The target is a C-type lectin domain-containing protein from Characoidei.

Target sequence: PNRKLPLLRAPQQEGWIYFSSSIYYVSTEKKNWTESRDDCRERGSVLLIINSREEQNFINMWRKYQEVWIGLGDSETEGVWKWVDGSELITGFWRAGEPNSKGDEDCVINEWNWADYPCNSQFNWICEKRIMTI

Starting minibinder sequence: MSSGPVTKIILVFPERDEDGRPYYRIVLALARAVRDEDGEAYELQPLEEVRVPASDPEALRRVLREFEREAQ

Computed backbone of the complex, before any changes:
Amino acid sequence: PNRKLPLLRAPQQEGWIYFSSSIYYVSTEKKNWTESRDDCRERGSVLLIINSREEQNFINMWRKYQEVWIGLGDSETEGVWKWVDGSELITGFWRAGEPNSKGDEDCVINEWNWADYPCNSQFNWICEKRIMTI
Amino acid sequence: MSSGPVTKIILVFPERDEDGRPYYRIVLALARAVRDEDGEAYELQPLEEVRVPASDPEALRRVLREFEREAQ
């Protein structure tokens, strides 16, 4: 139909998108990694954890080329990547040549796969909340 | 403005009723990726809408599974 339909953009923030037992929220603001993690916790959610190729594909397709924090960093033990739930990374979806940071505390963004950045950088972020058990 | 393929998506809106009780408003919608002068967005056409109390996780699961089936 030709009637004017509502549009979903970053400023239209109160809706979460459902995918495979979880709902996902994208921020309208940019914040550093810790602030982003804390915002997700205040919403009863977690900074995004990517557990599968299917989930990675969904995020890439939904937010094409938008830089967003995900819940992965190496702040506890240098060189050991951990998710915000404490689990260690086993296999990552890194962009070619990533990770490439040295020495300092680094955190991970998604923009058509993963790259690492200093955790004080400011990006949009994605929160994830599991709302169903299989 | 160009338009892309149409897909079905499921949106979940955490809200509160007039008594302050939390519920989810769940919307099955057709979504079309569009590009306009303000950038990329999704043009939405709602198809179905159900309200589910946040205190009723079984009802939430039933609605979401039904909408997933319809979106396939």

All structures and outcomes described here come from computational prediction, and none is a measurement.

## Mutant 1: F13I+L64F

Introducing F13I+L64F into the binder sharply lowers its predicted affinity. On the binder's first strand, Phe13 lies against target Gly15, a contact that Ile13 does not hold. On the helix, Leu64 nestles among target Tyr18, Ile131 and Met132, whereas Phe64 loses Met132, and the pose shifts. A rigid ring may fit this hydrophobic patch poorly, but either edit could be responsible. The starting design remains the baseline.

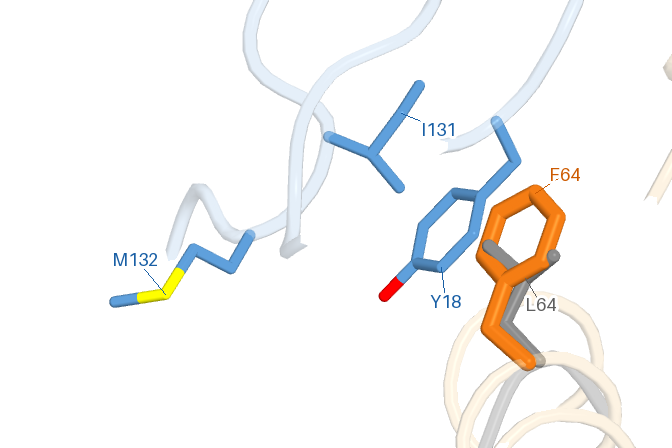
L64F beside target Tyr18, Ile131 and Met132, with the old side chain gray, the new one orange and the target's residues blue. Throughout, dashed lines are the polar contacts of just the one model drawn; some don't hold up in repeat predictions, and the text doesn't count them.

## Mutant 2: E43D

The E43D mutant's predicted affinity is essentially unchanged. Glu43, on the binder's third strand, rests against target Leu5 and Leu7. Aspartate keeps the charge but is a methylene shorter and makes no lasting contact, and the pose moves. Those leucine contacts appear dispensable here. The edit is not kept.

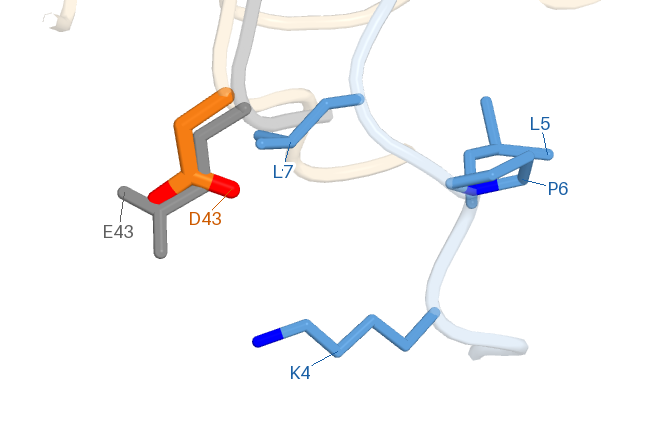
E43D with target Lys4, Leu5, Pro6 and Leu7.

## Mutant 3: L11F+V12F

Mutant L11F+V12F behaves in the model much like the baseline. On the first strand, Phe11 retains the leucine's contact with target Ile17 and adds Leu8. Phe12 preserves the valine's backbone hydrogen bond to target Trp16 and its contact with Ile23, while also reaching the Trp16 side chain and Ile131. There is apparently room for both rings, yet the extra contact brings no predicted gain, and the baseline stands.

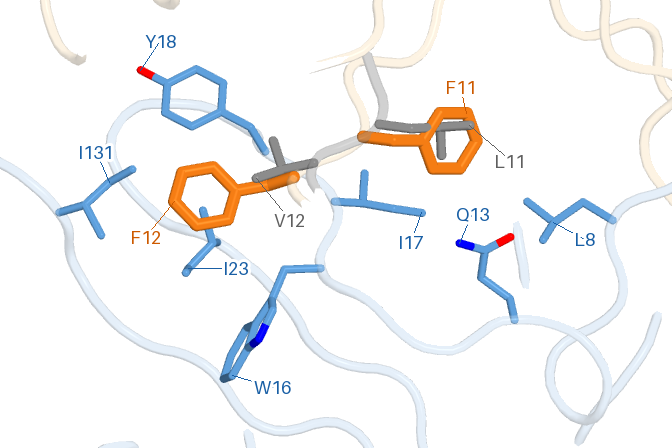
L11F+V12F with target Leu8, Trp16, Ile17, Ile23 and Ile131.

## Mutant 4: R65G

R65G seems to enhance predicted affinity. The binder's helical Arg65 leans on target Met132. Glycine gives up that contact, but binder Leu60 now meets Met132. My reading is that removing a long, charged side chain lets the methionine settle against a more suitable hydrophobic partner, even though glycine usually costs a helix some stability. R65G enters the baseline.

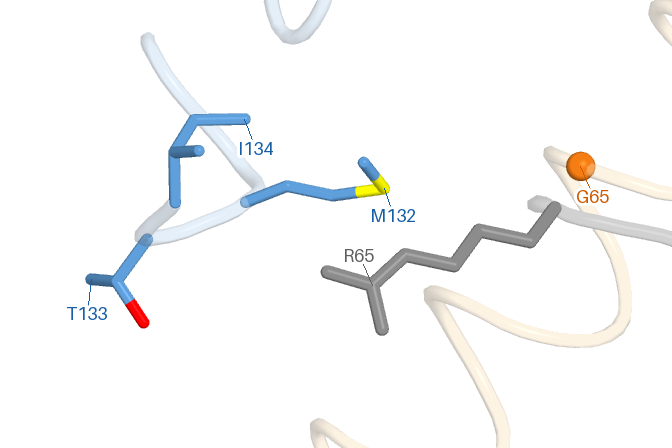
R65G near target Met132, Thr133 and Ile134.

## Mutant 5: Y42W+E43Q

If Y42W+E43Q is introduced, binding is expected to stay about the same. On the third strand, Trp42 keeps the tyrosine's backbone hydrogen bond to target Leu8 and adds contact with Trp62, which Tyr42 touched in the starting design but not in this baseline. Neutral Gln43 touches target Leu5 as well as the glutamate's partner, Leu7. Both side chains look compatible with this surface, but the pair is not carried forward.

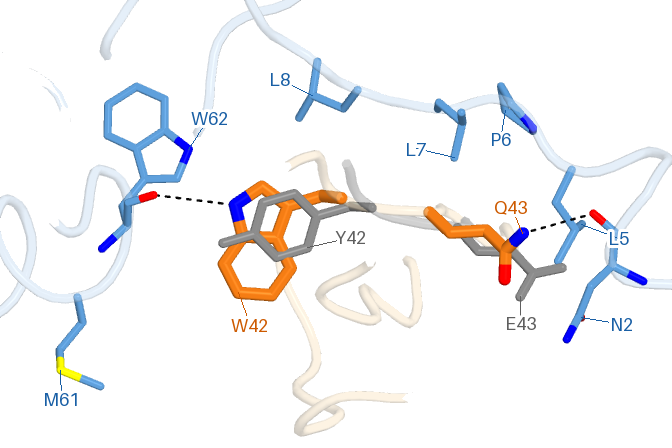
Y42W+E43Q with target Leu5, Leu7, Leu8 and Trp62.

## Mutant 6: Y42F+Q45V

Introducing Y42F+Q45V leaves predicted affinity where it was. Phe42 maintains the backbone bond to target Leu8 and gains contact with Trp62, suggesting that the tyrosine hydroxyl is unnecessary. Farther along the strand, Val45 reaches target Leu5, where Gln45 had no stable partner. These hydrophobic additions yield no net advantage, so neither is kept.

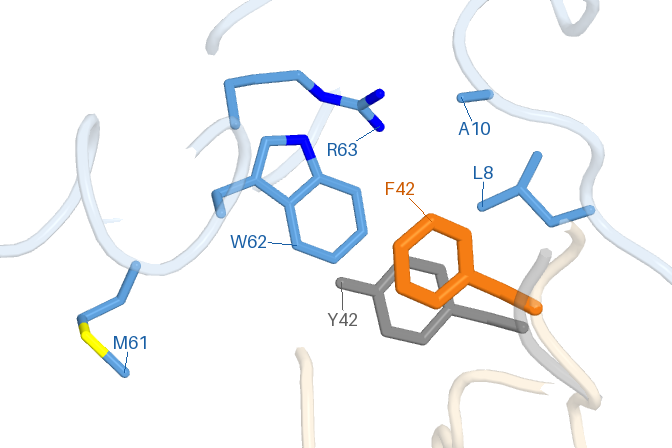
Y42F with target Leu8, Met61 and Trp62.

## Mutant 7: D36Q+L64K

The D36Q+L64K mutant's predicted affinity falls steeply. Asp36, in a binder loop, forms a salt bridge with target Arg9, and Leu64 sits against target Tyr18 and Met132. The mutant adopts a different pose, with Gln36 only grazing target Phe58, Met61 and Trp62, and Lys64 brushing Ile134. Losing a charge pair and putting a charge into a hydrophobic patch are both plausible causes. The baseline is unchanged.

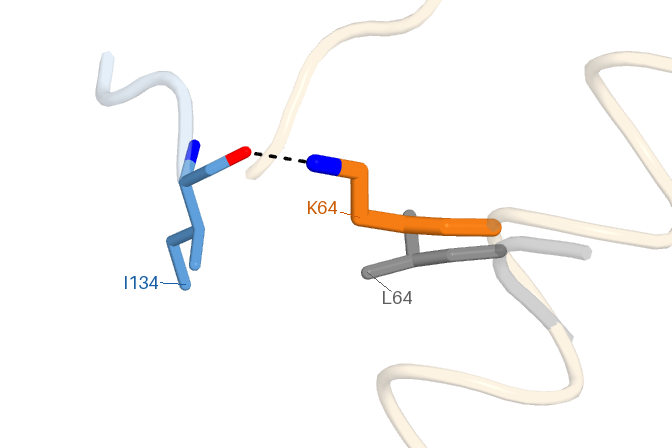
L64K near target Ile134, with the old binder laid onto the new pose.

## Mutant 8: P14E+Y42W

Mutant P14E+Y42W behaves as an improved binder in the prediction. On the first strand, Pro14 lies against target Trp16, while Glu14 instead forms a salt bridge with target Lys129. Trp42 contacts target Trp62, though the backbone bond to Leu8 is lost. Since Y42W brought no gain alongside E43Q, the salt bridge is a tempting explanation, but P14E is not tested alone. Both edits join the baseline.

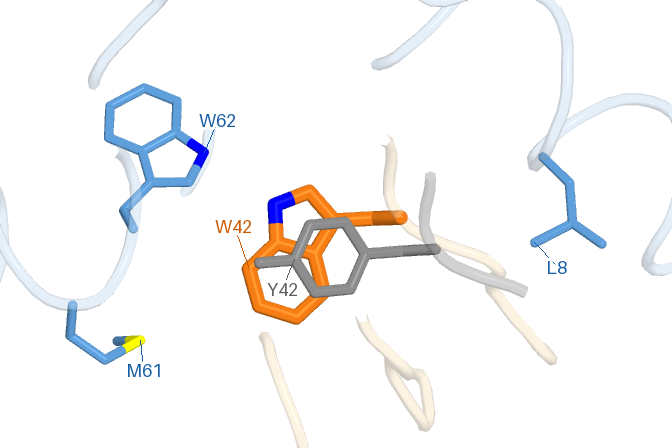
Y42W with target Leu8, Met61 and Trp62.

## Mutant 9: F13T+E43K+R61T

F13T+E43K+R61T seems to diminish predicted affinity severely. Binder Phe13 spans target Glu14 and Gly15, while the smaller threonine touches only Gly15. Lys43 reaches target Leu5 and Leu7, which Glu43 no longer does in this baseline. On the helix, Thr61 meets target Thr133 where Arg61 met Met132. The binder also loses its Glu14 salt bridge to Lys129 and its Leu60 contact with Met132. Those indirect losses may explain the drop, though no single edit can be blamed. None is kept.

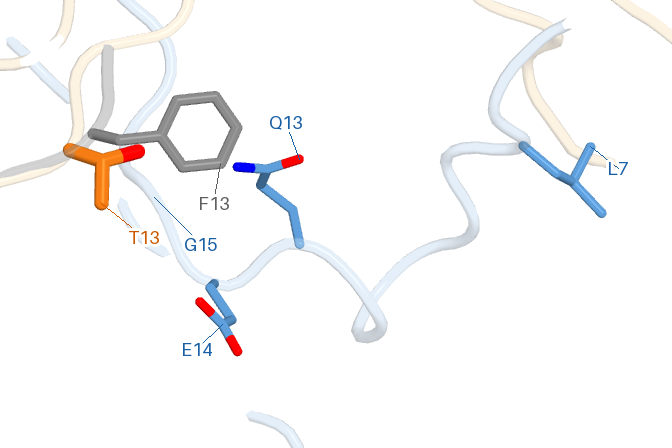
F13T with target Gln13, Glu14 and Gly15.

## Mutant 10: I10L+E14K+L60E

If I10L+E14K+L60E is introduced, binding is predicted to weaken drastically. The mutant cannot be placed reliably, so only the old contacts are informative. Binder Ile10 lies against target Tyr18 and shares a backbone hydrogen bond with it, Glu14 pairs with Lys129, and Leu60 touches Met132. Lys14 would face a like charge, Glu60 would bring a carboxylate to a hydrophobic partner, and Leu10 would favor a strand less than isoleucine does. Any of these could contribute, and the baseline stays.

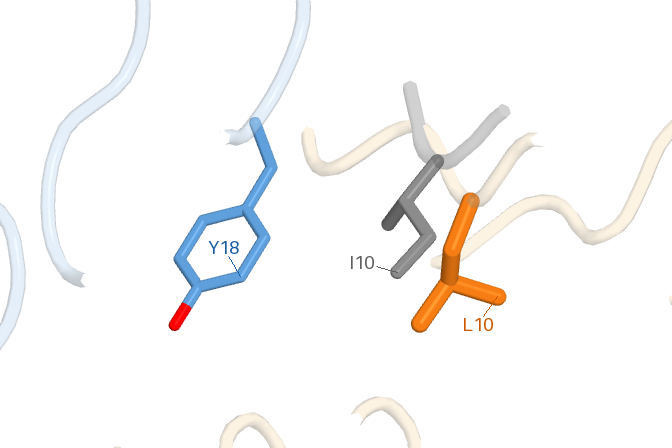
I10L near target Tyr18, with the mutant laid onto the earlier design's pose.

## Mutant 11: E43Q

Introducing E43Q alone keeps predicted affinity about level. Glu43 has no persistent partner in this baseline, and the neutral glutamine picks up target Leu7. As with E43D, making or breaking this contact appears to matter little. The edit is not adopted here.

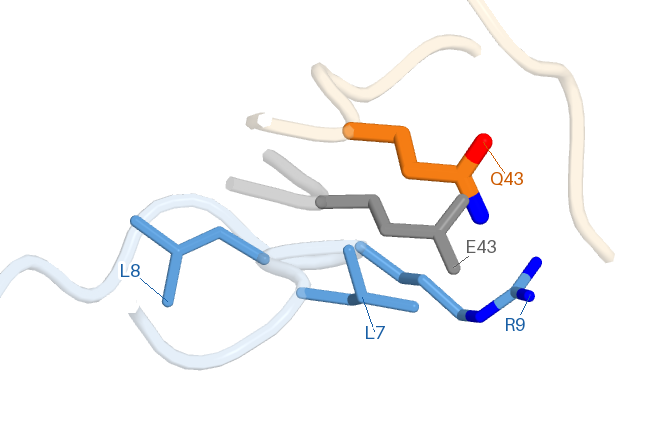
E43Q with target Leu7, Leu8 and Arg9.

## Mutant 12: V12I

The V12I mutant's predicted affinity decreases sharply. Ile12 keeps the valine's backbone bond to target Trp16 and contact with Ile23, and even adds Tyr18, but binder Leu64 loses target Met132. Size alone is a poor explanation, because phenylalanine was tolerated here alongside L11F. Perhaps isoleucine's branched shape directs its extra methyl toward Tyr18 and disturbs the neighboring helix contact. Val12 stays.

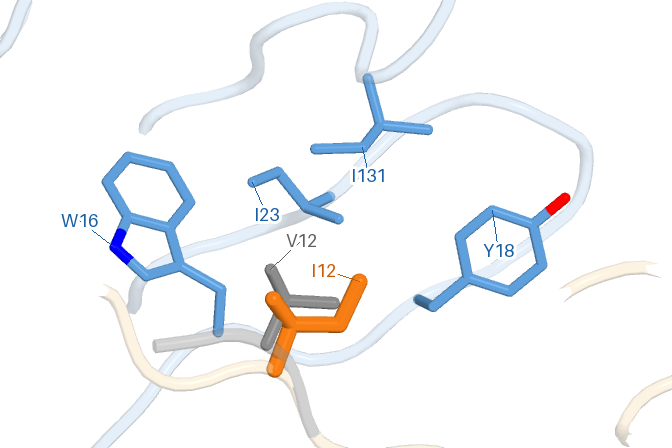
V12I among target Trp16, Tyr18, Ile23 and Ile131.

## Mutant 13: V34R+E43Q+L44I

Mutant V34R+E43Q+L44I is modelled as a stronger binder than the baseline. On the second strand, Arg34 reaches target Leu7, which Val34 did not hold. Gln43 lies along target Leu5 and Leu7 and hydrogen bonds to the Leu5 backbone, where Glu43 was unengaged. Ile44 keeps the leucine's contact with target Leu8 and adds Pro11.

Elsewhere, binder Leu11 gains target Gln12, binder Glu14 hydrogen bonds to Trp16, and binder Glu40 forms a salt bridge with Arg63. The target's N-terminal loop seems better seated. E43Q alone was neutral, so the gain probably needs at least one of the other edits. All three enter the baseline.

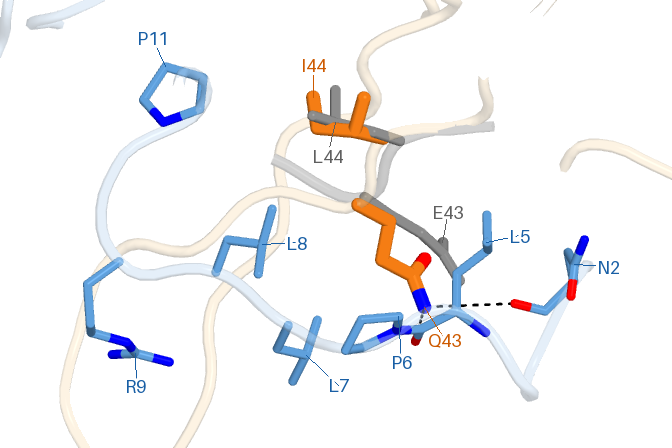
L44I and E43Q with target Leu5, Leu7, Leu8 and Pro11.

## Mutant 14: L64Y

L64Y seems to erode predicted affinity dramatically. Leu64 fits against target Tyr18 and Met132, but with tyrosine no dependable arrangement of the complex emerges. This single edit supports what the mutants containing L64F and L64K only suggested: the patch probably prefers a compact aliphatic side chain to a ring or a charge. Leu64 is retained.

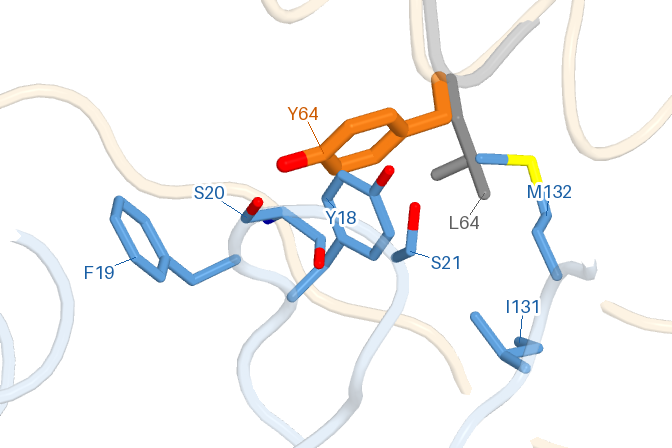
L64Y near target Tyr18, Ile131 and Met132, with the mutant laid onto the earlier design's pose.

## Mutant 15: A41Y+W42F+I44L

If A41Y+W42F+I44L is introduced, binding is expected to weaken. All three edits lie on the third strand. Ala41 sits against target Leu7, whereas Tyr41 only skims Lys4 and Leu5. In the baseline, Trp42 has regained its backbone bond to target Leu8 and touches Ala10, Pro11 and Trp62, of which Phe42 retains only Trp62. Leu44 loses the isoleucine's hold on target Leu8 and Pro11.

The pose shifts, and binder Leu11, Glu14 and Arg34 lose their newly gained contacts with Gln12, Trp16 and Leu7, respectively. Phe42 and Leu44 were tolerated earlier, which casts suspicion on the bulky Tyr41, although the background has changed. The baseline holds.

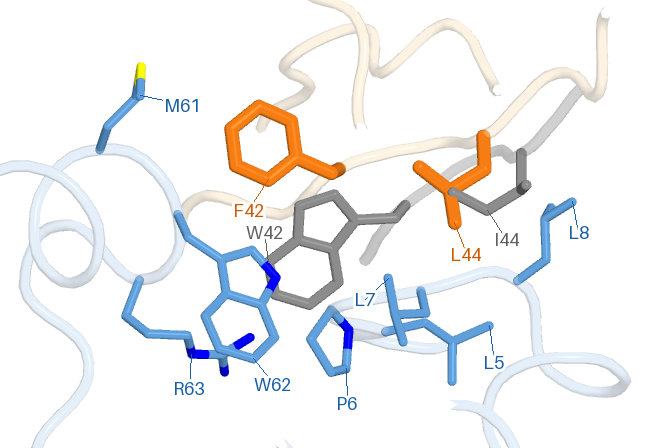
W42F and I44L with target Leu5, Leu7, Leu8 and Trp62.

## Mutant 16: W42M

Introducing W42M greatly lowers predicted affinity. Methionine makes only glancing contact with target Trp62, giving up the tryptophan's backbone bond to Leu8 and its contacts with Ala10 and Pro11. Binder Leu11 also loses Gln12, and binder Glu14 and Glu40 lose their hydrogen bonds to Trp16 and Arg9. A flexible chain presumably cannot supply the flat surface that tyrosine, phenylalanine and tryptophan offer here. Trp42 stays.

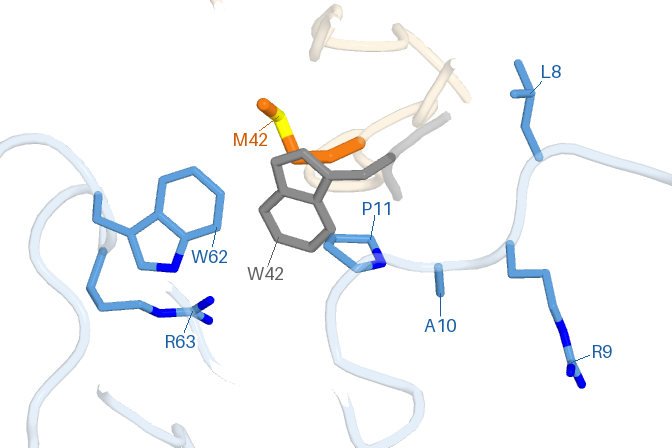
W42M with target Leu8, Ala10, Pro11 and Trp62.

## What the target wants

The best design is mutant 13, carrying P14E+V34R+Y42W+E43Q+L44I+R65G. Its interface is modelled with confidence, and its predicted binding is far better than the starting design's.

Final sequence: MSSGPVTKIILVFEERDEDGRPYYRIVLALARARRDEDGEAWQIQPLEEVRVPASDPEALRRVLGEFEREAQ

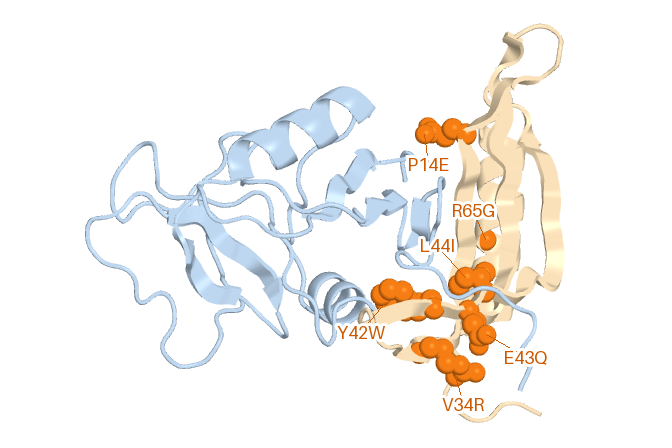
The final complex, with the target pale blue, the binder pale orange and the side chains that differ from the start shown as orange spheres.

The predictions favor a binder whose first strand pairs with target Trp16 and Tyr18 through the backbones of Val12 and Ile10. Valine suits position 12, and the best design flanks it with hydrophobic Leu11 and Phe13, followed by an acidic residue at 14 facing target Lys129. On the helix, they favor leucines at 60 and 64 against the target's Tyr18, Ile131 and Met132 patch, and glycine over arginine at 65. Binder Arg61 and Glu68 border this patch.

Along the target's N-terminal loop, the preferred arrangement has a small residue at binder position 41, an aromatic at 42 reaching target Trp62, and Arg34, Gln43 and Ile44 together. Position 43 is fairly permissive on its own. Acidic binder residues at 36 and 40 complement target Arg9 and Arg63.

The clearest things to avoid, each predicted to be costly by itself, are Ile12, Met42 and Tyr64. Other replacements of Leu64, smaller residues at 13, bulk at 41, removal of the acid at 36, Lys14 and Glu60 are suspect only from combined edits. Extra contacts alone often bring no predicted gain, especially when the neighboring ones are disturbed.